# Minibinder designs against an Enterococcus acetyltransferase

Target, an acetyltransferase from Enterococcus: MIRRIAEKEDYPVLQDLWERSVIATHDFLSEEDRKQIKSNLPQAFEQVAVTLWYDYDKLVGFTGTYNGKLEMFFLEPSLRQQGFGSMILTELMKVENIHSVDVNTQNHSALTFYLRRGFEIDFEEAFDDQGRPYPITHLKWPEKG

Starting binder: MSREEARRFLRSMQRFFREYPEPNPAMVFVVYPVLREAAEEVADDEVGREIRALYERAERIVERLERRRRQ

A model of the two together, with the target as the first chain:
């Protein structure tokens, strides 16, 4: 796979990809909250290292990382379940020392993906970081040894 | 599931149940579907049998929680 760092010109494409992905995986999220989160994404993109991932010339998804935390990981819904998620995560674990990720507790497919790969529950919260009643499962990568 | 993924997953789930012998409903509903899917995919070897045993343990916990709700 090919990867590159996002530039501001990429933000609209990434916002649309985020929305398609979230509609497919976050059916618990109200349309109002989704639109509010979408409009705030450019600010969030400035706070993390945003990487675009390609299969040849096709954008597969993007990741956002900061200090060993996987803050964002979104795939094009039509390209899911083809092993791209595993390939991207494996590469991130190798080059960025990812030690934690937060997942909406209601996103069962993401929880399955991370738990199957060895992430472990660290703790649960009943509300997201903006106080919305969307519970969050905090996952950690167990330390060596 | 590869052999290495199965072994890592087993160790993680064993640690989970060691730390939370009676996990609360939120944790159970997170791990139960994951254990169910893993139990369907694992090889018929020692690691796979242990994963299936943990799935059965999670299933018993879910059944107890379902009975409490009906009462």

All structures and binding changes here are computed predictions, unconfirmed by measurement.

## Design 1

The replacements are tyrosine 20 to phenylalanine, asparagine 24 to serine, methionine 27 to leucine and proline 33 to glutamate. Originally, Tyr20 grazes target Asp122, and Met27 grazes target Ile121 and Glu124. The resulting design is predicted to bind more tightly than the start and becomes the current lead.

Phe20 rests against target Ile121 and Phe123, Leu27 against Ile121 and Glu124, and Ser24 hydrogen-bonds to Glu124. Closer contact from the loop and second helix probably helps.

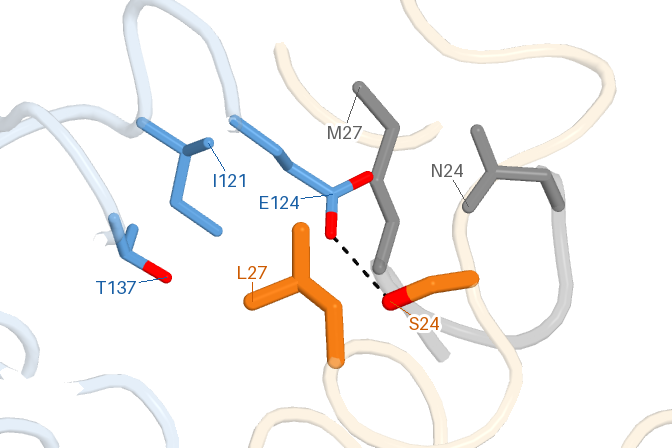
Methionine 27 to leucine and asparagine 24 to serine (old side chains gray, new orange), with target Ile121, Glu124 and Thr137 in blue. Each close-up shows one of several predicted models, with close polar atoms joined by dashes; the text counts only contacts that most of the models share.

## Design 2

This design changes serine 12 to glutamine, arginine 15 to glutamine, phenylalanine 17 to leucine and phenylalanine 20 to asparagine. In the lead, Ser12 hydrogen-bonds to target Gly118's backbone, and Arg15 forms a salt bridge with target Glu120. The predicted outcome for binding is a large decline.

No reliable complex emerges. Lost charge pairing or crowding at position 12 may contribute.

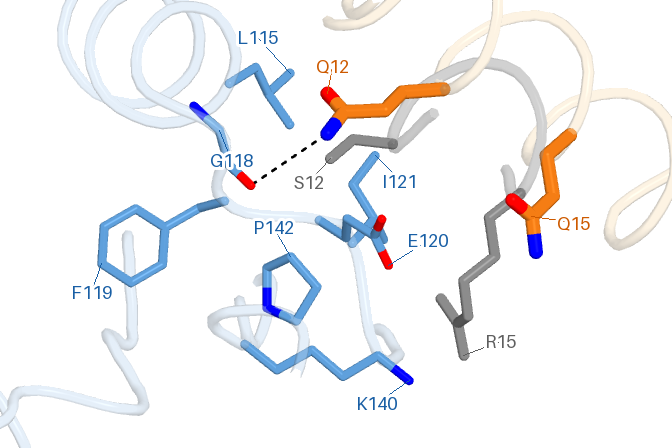
Serine 12 and arginine 15, each to glutamine, near target Gly118 and Glu120.

## Design 3

The binder takes arginine 8 to asparagine, serine 12 to alanine, alanine 26 to serine and valine 34 to methionine. Beforehand, Arg8 touches target Gly118 and Trp141, and Val34 touches target Thr112, Leu115 and Arg116. The modelled complex is likely tighter, and this becomes the current lead.

Asn8 hydrogen-bonds to target Arg116's backbone, and Ser26 to target Glu124. Ala12 and Met34 both meet target Leu115, with Met34 also reaching Leu111 and Thr112. Covering these leucines with nonpolar groups plausibly helps, though no replacement is isolated.

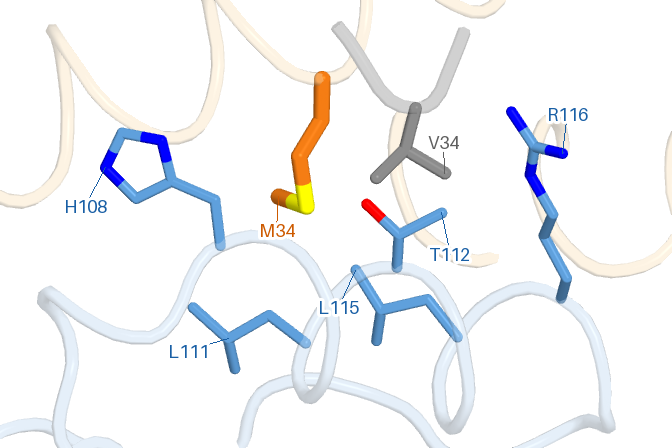
Valine 34 to methionine, with target Leu111, Thr112 and Leu115.

## Design 4

The replacements are asparagine 8 to arginine, leucine 27 to methionine, valine 30 to alanine and glutamate 33 to proline. The lead's Leu27 and Val30 touch target Thr105, and Val30 also meets His108. The predicted binding outcome, against the current lead, is a large loss.

The binder cannot be placed reliably. The other replacements restore starting residues, so the smaller Ala30 is a reasonable suspect.

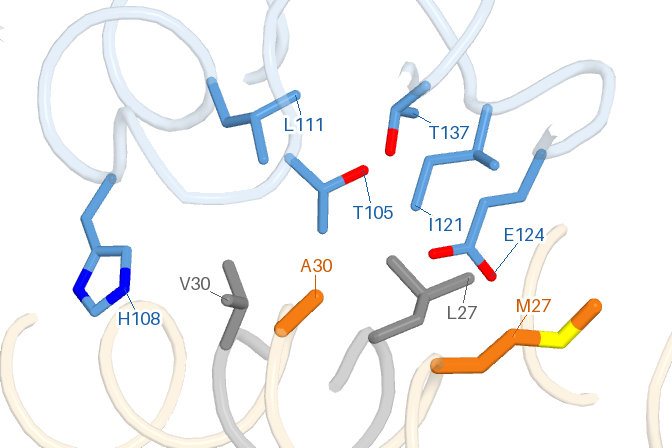
Valine 30 to alanine and leucine 27 to methionine, laid onto the earlier pose beside target Thr105 and His108.

## Design 5

Under evaluation are phenylalanine 9 to leucine, phenylalanine 16 to isoleucine, leucine 27 to serine and glutamate 37 to tryptophan. The lead's Phe9 lies against target Leu115 and Arg116, and Phe16 against target Ile121. The result is predicted to be a far looser binder.

Its position is uncertain, perhaps because smaller side chains leave the nonpolar surface poorly covered.

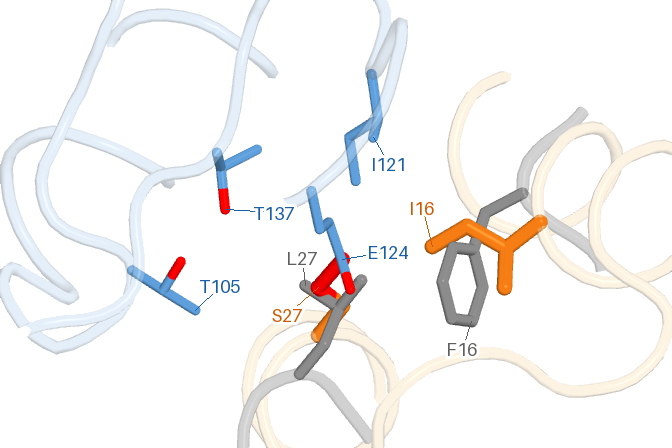
Leucine 27 to serine and phenylalanine 16 to isoleucine, near target Thr105 and Ile121.

## Design 6

This design changes phenylalanine 20 to asparagine, leucine 27 to methionine, glutamate 33 to proline and methionine 34 to valine. Beforehand, Phe20 covers target Ile121 and Phe123, and Met34 reaches target Leu115. The predicted outcome is little change, and the lead stays.

Asn20 has no lasting contact and Val34 misses Leu115, but binder Met13 now touches that leucine, Pro33 meets target His108 and Glu37 hydrogen-bonds to target Thr112. These gains may offset the losses.

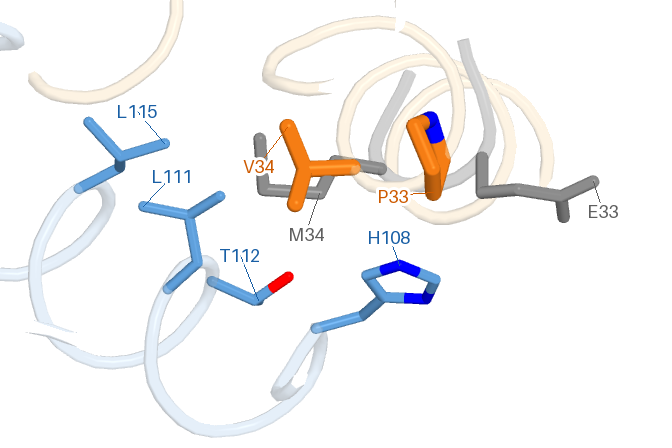
Methionine 34 to valine and glutamate 33 to proline, near target His108 and Leu115.

## Design 7

The binder takes asparagine 8 to aspartate, phenylalanine 20 to aspartate, glutamate 37 to phenylalanine and glutamate 41 to aspartate. The lead's Asn8 touches target Arg116, and Glu41 forms a salt bridge with it. The complex is predicted to be far looser.

No dependable arrangement appears. Asp41 may be too short for the bridge, and Asp20 would bring charge beside a nonpolar patch.

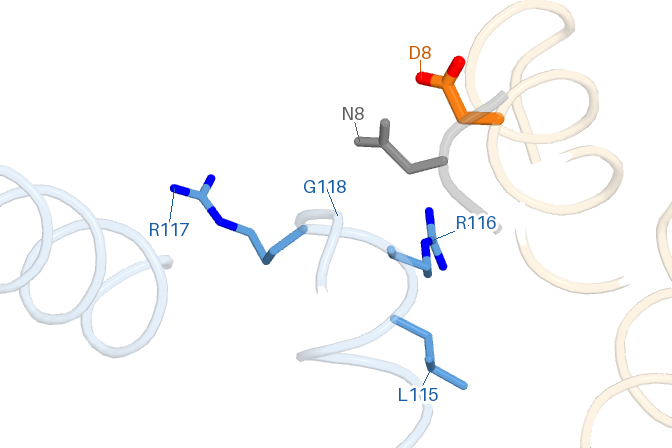
Asparagine 8 to aspartate, near target Arg116 and Gly118.

## Design 8

The replacements are phenylalanine 29 to glutamate, glutamate 33 to asparagine, glutamate 37 to valine and glutamate 41 to methionine. Of these second-helix residues, only Glu41 steadily engages the target, at Arg116. The computed binding outcome is a large loss.

Asn33 meets target His108, but Met41 only grazes Arg116, which binder Phe9 also stops touching. The missing salt bridge is a likely contributor.

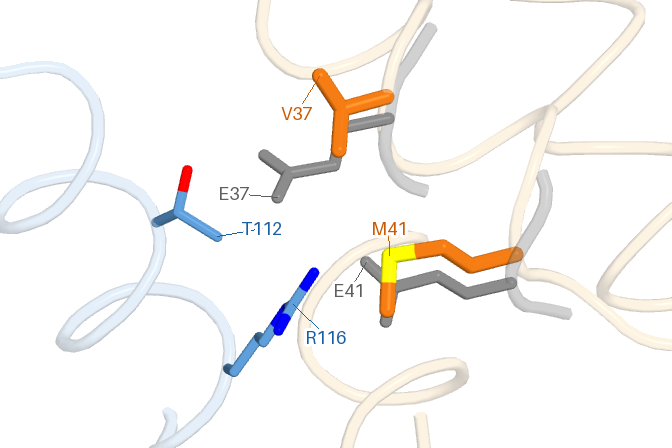
Glutamate 41 to methionine and glutamate 37 to valine, with target Thr112 and Arg116.

## Design 9

Under evaluation are phenylalanine 29 to tyrosine, valine 30 to threonine and valine 47 to isoleucine. Only Val30 has steady contacts beforehand, with target Thr105 and His108. The resulting binder is predicted to be tighter and becomes the current lead.

Thr30 keeps those contacts and hydrogen-bonds to Thr105's backbone, while Tyr29 and Ile47 stay off the interface. A hydroxyl on a valine-like shape is the likeliest explanation, though it is not tested alone.

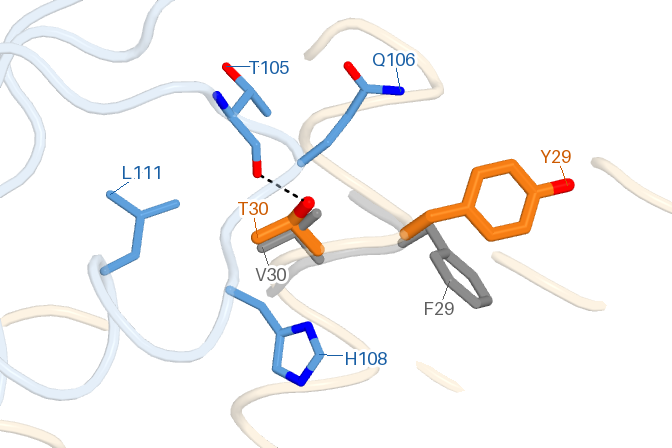
Valine 30 to threonine and phenylalanine 29 to tyrosine, with target Thr105 and His108.

## Design 10

This design changes glutamate 5 to aspartate, phenylalanine 20 to tyrosine, leucine 27 to methionine and glutamate 33 to threonine. The lead's Glu5 forms a salt bridge with target Arg117, and Phe20 touches target Ile121 and Phe123. The predicted outcome is a decline.

The shorter Asp5 loses the bridge, and Tyr20 trades Phe123 for a hydrogen bond to target Asp122's backbone. Either could contribute.

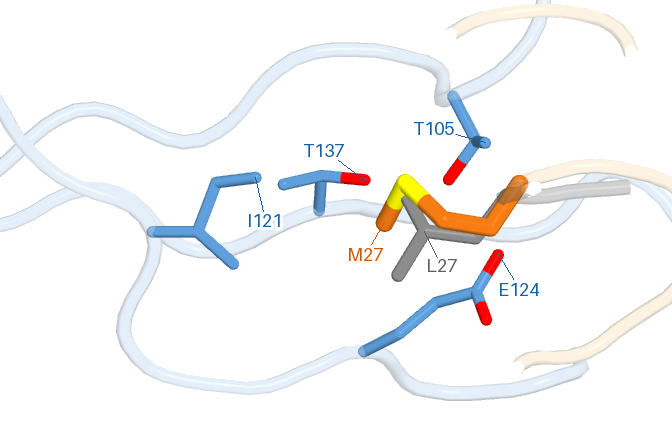
Leucine 27 to methionine, with target Thr105, Glu124 and Thr137.

## Design 11

The binder takes methionine 1 to proline, asparagine 8 to arginine, glutamate 33 to histidine and glutamate 37 to proline. Beforehand, Met1 and Asn8 touch target Arg116, while Glu33 touches target His108 and Glu37 hydrogen-bonds to it. The modelled complex is likely far looser.

Arg8 keeps the backbone bond to Arg116, but Pro37 loses His108. Proline lacks a backbone NH and may also distort the second helix here.

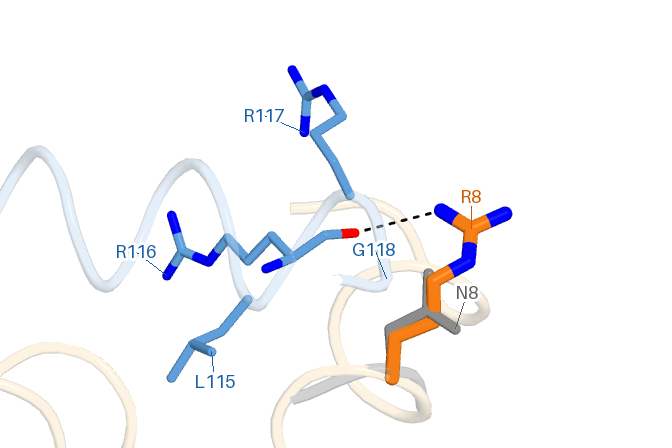
Asparagine 8 to arginine, beside target Arg116 and Arg117.

## Design 12

The replacements are arginine 15 to alanine, serine 24 to alanine, leucine 27 to glutamate and glutamate 37 to histidine. The lead's Arg15 pairs with target Glu120, while Ser24 and Leu27 engage target Glu124. The predicted binding outcome is a large loss.

The binding geometry is unresolved. The alanines cannot make the old polar interactions, and Glu27 may repel Glu124.

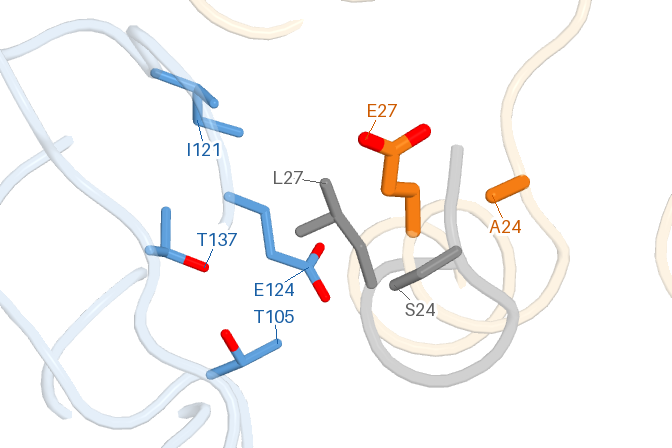
Leucine 27 to glutamate and serine 24 to alanine, near target Thr105 and Glu124.

## Design 13

Under evaluation are phenylalanine 20 to glutamine, leucine 27 to phenylalanine, glutamate 33 to serine and glutamate 41 to glutamine. Beforehand, Phe20 covers target Ile121 and Phe123, and Glu41 pairs with target Arg116. The result is predicted to be a much looser binder.

Phe27 adds target Ile121, but Gln20 disengages. Gln41 offers Arg116 only a hydrogen bond, and binder Phe9 loses that arginine, suggesting that the charge matters.

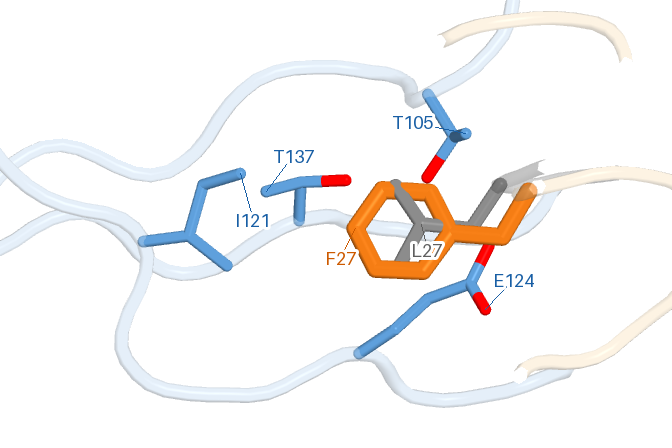
Leucine 27 to phenylalanine, with target Thr105, Ile121 and Glu124.

## Design 14

This design changes methionine 13 to valine, phenylalanine 16 to histidine and glutamate 41 to isoleucine. The lead's Met13 grazes target Leu115 and Ile121, Phe16 touches Ile121, and Glu41 holds target Arg116. The predicted outcome is a steep decline.

The binder shifts. Val13 makes firmer contact and His16 hydrogen-bonds to target Glu124, but binder positions 5, 8 and 41 lose Arg116, which probably outweighs those gains.

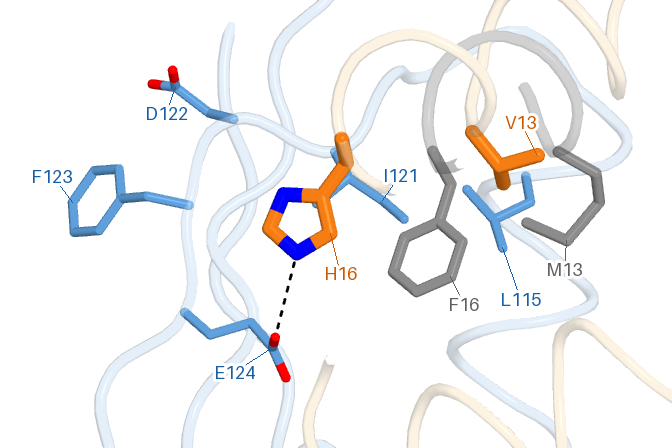
Phenylalanine 16 to histidine and methionine 13 to valine, with target Leu115, Ile121 and Glu124.

## Design 15

The binder takes arginine 11 to asparagine, phenylalanine 16 to histidine, leucine 27 to threonine and glutamate 41 to tyrosine. Beforehand, Phe16, Leu27 and Glu41 meet target Ile121, Thr105 and Arg116, respectively. The complex is predicted to be far looser.

No trustworthy placement results, possibly because nonpolar contact and the salt bridge are both sacrificed.

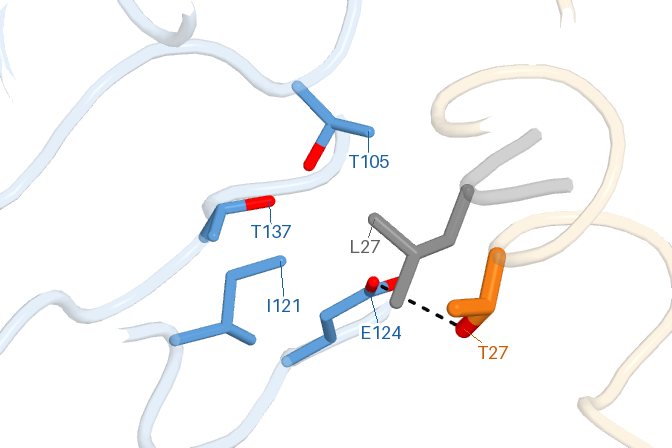
Leucine 27 to threonine, near target Thr105 and Glu124.

## Design 16

The replacements are asparagine 8 to phenylalanine, alanine 12 to serine, serine 26 to arginine and glutamate 33 to proline. The lead's Asn8 bonds to target Arg116's backbone, and Ala12 touches target Leu115. The computed binding outcome is a large loss.

Phe8 touches target Arg117 and Gly118, Ser12 bonds to target Phe119's backbone, and Arg26 meets target Glu124. Binder Phe20 and Ser24 lose their contacts, so bulky Arg26 may displace the loop.

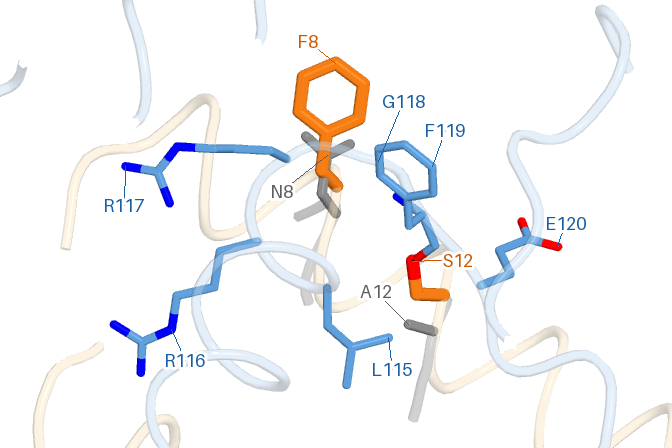
Asparagine 8 to phenylalanine and alanine 12 to serine, near target Arg117, Gly118 and Phe119.

## Design 17

Under evaluation are glutamate 5 to tryptophan, asparagine 8 to serine and alanine 38 to tyrosine. All the old residues border target Arg116, and Glu5 pairs with target Arg117. The resulting binder is predicted to be far looser.

Trp5 and Tyr38 lean on target Thr112, the Arg117 bridge disappears, and binder Phe9 leaves target Leu115. The binder shifts, probably to accommodate the large rings.

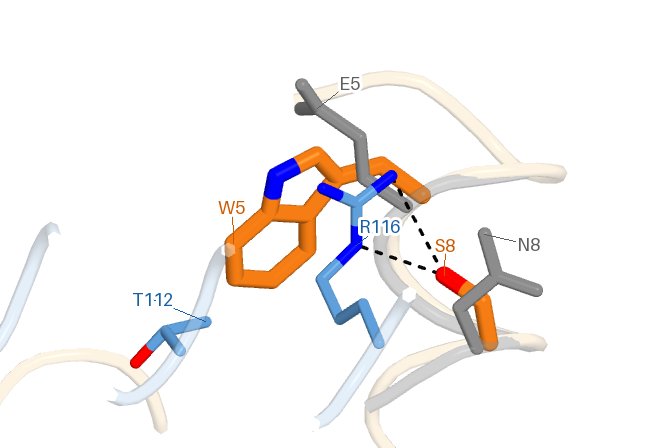
Asparagine 8 to serine and glutamate 5 to tryptophan near target Thr112 and Arg116, with the old binder laid onto the new pose.

## Design 18

This design changes methionine 1 to aspartate, asparagine 8 to tyrosine and arginine 11 to glutamine. Beforehand, Met1 touches target Arg116 and Asn8 bonds to its backbone. The predicted outcome is essentially no change, so the lead stays.

Asp1 disengages, and Tyr8 lies against target Arg116 and Gly118 without the hydrogen bond. Both lost interactions appear dispensable here.

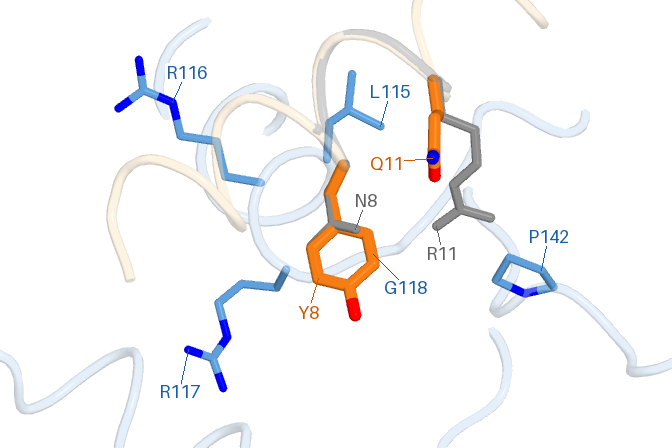
Asparagine 8 to tyrosine and arginine 11 to glutamine, near target Arg116 and Gly118.

## What the target wants

Design 9, which carries forward the replacements of designs 1 and 3, is the best overall and is predicted to bind far better than the start.

Its sequence: MSREEARNFLRAMQRFFREFPEPSPSLVYTVYEMLREAAEEVADDEIGREIRALYERAERIVERLERRRRQ

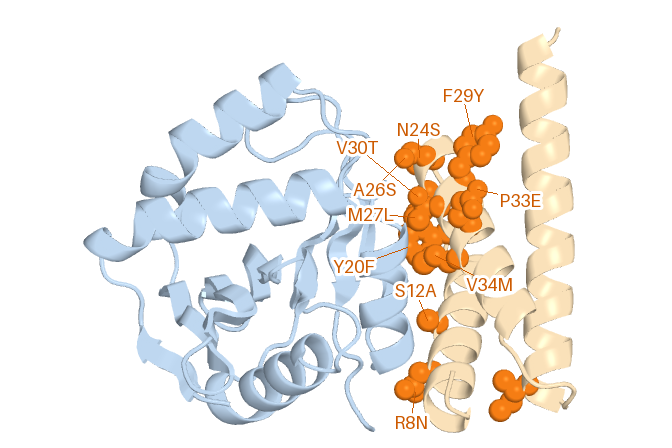
The final complex, with the target pale blue, the binder pale orange and side chains that differ from the start as orange spheres.

The predictions favor a nonpolar center, with binder Phe9, Ala12 and Met34 around target Leu115, and binder Phe16 and Phe20 over target Ile121. Positions 20 and 34 show some latitude. Leucine suits position 27, where methionine is tolerated in one combination.

Around this center they favor matched polar groups: binder Glu41, Glu5 and Arg15 opposite target Arg116, Arg117 and Glu120, respectively. Every design replacing Glu41, Arg15 or Phe16 is predicted to bind far worse. Binder Ser24, Thr30 and Glu37 add hydrogen bonds to target Glu124, Thr105 and His108.

Because replacements come in groups, these preferences are inferences. The predictions argue against breaking the salt bridges, shrinking binder positions 9, 16 or 30, and placing polar residues at 27, proline at 37, or bulky side chains at 5, 26 or 38.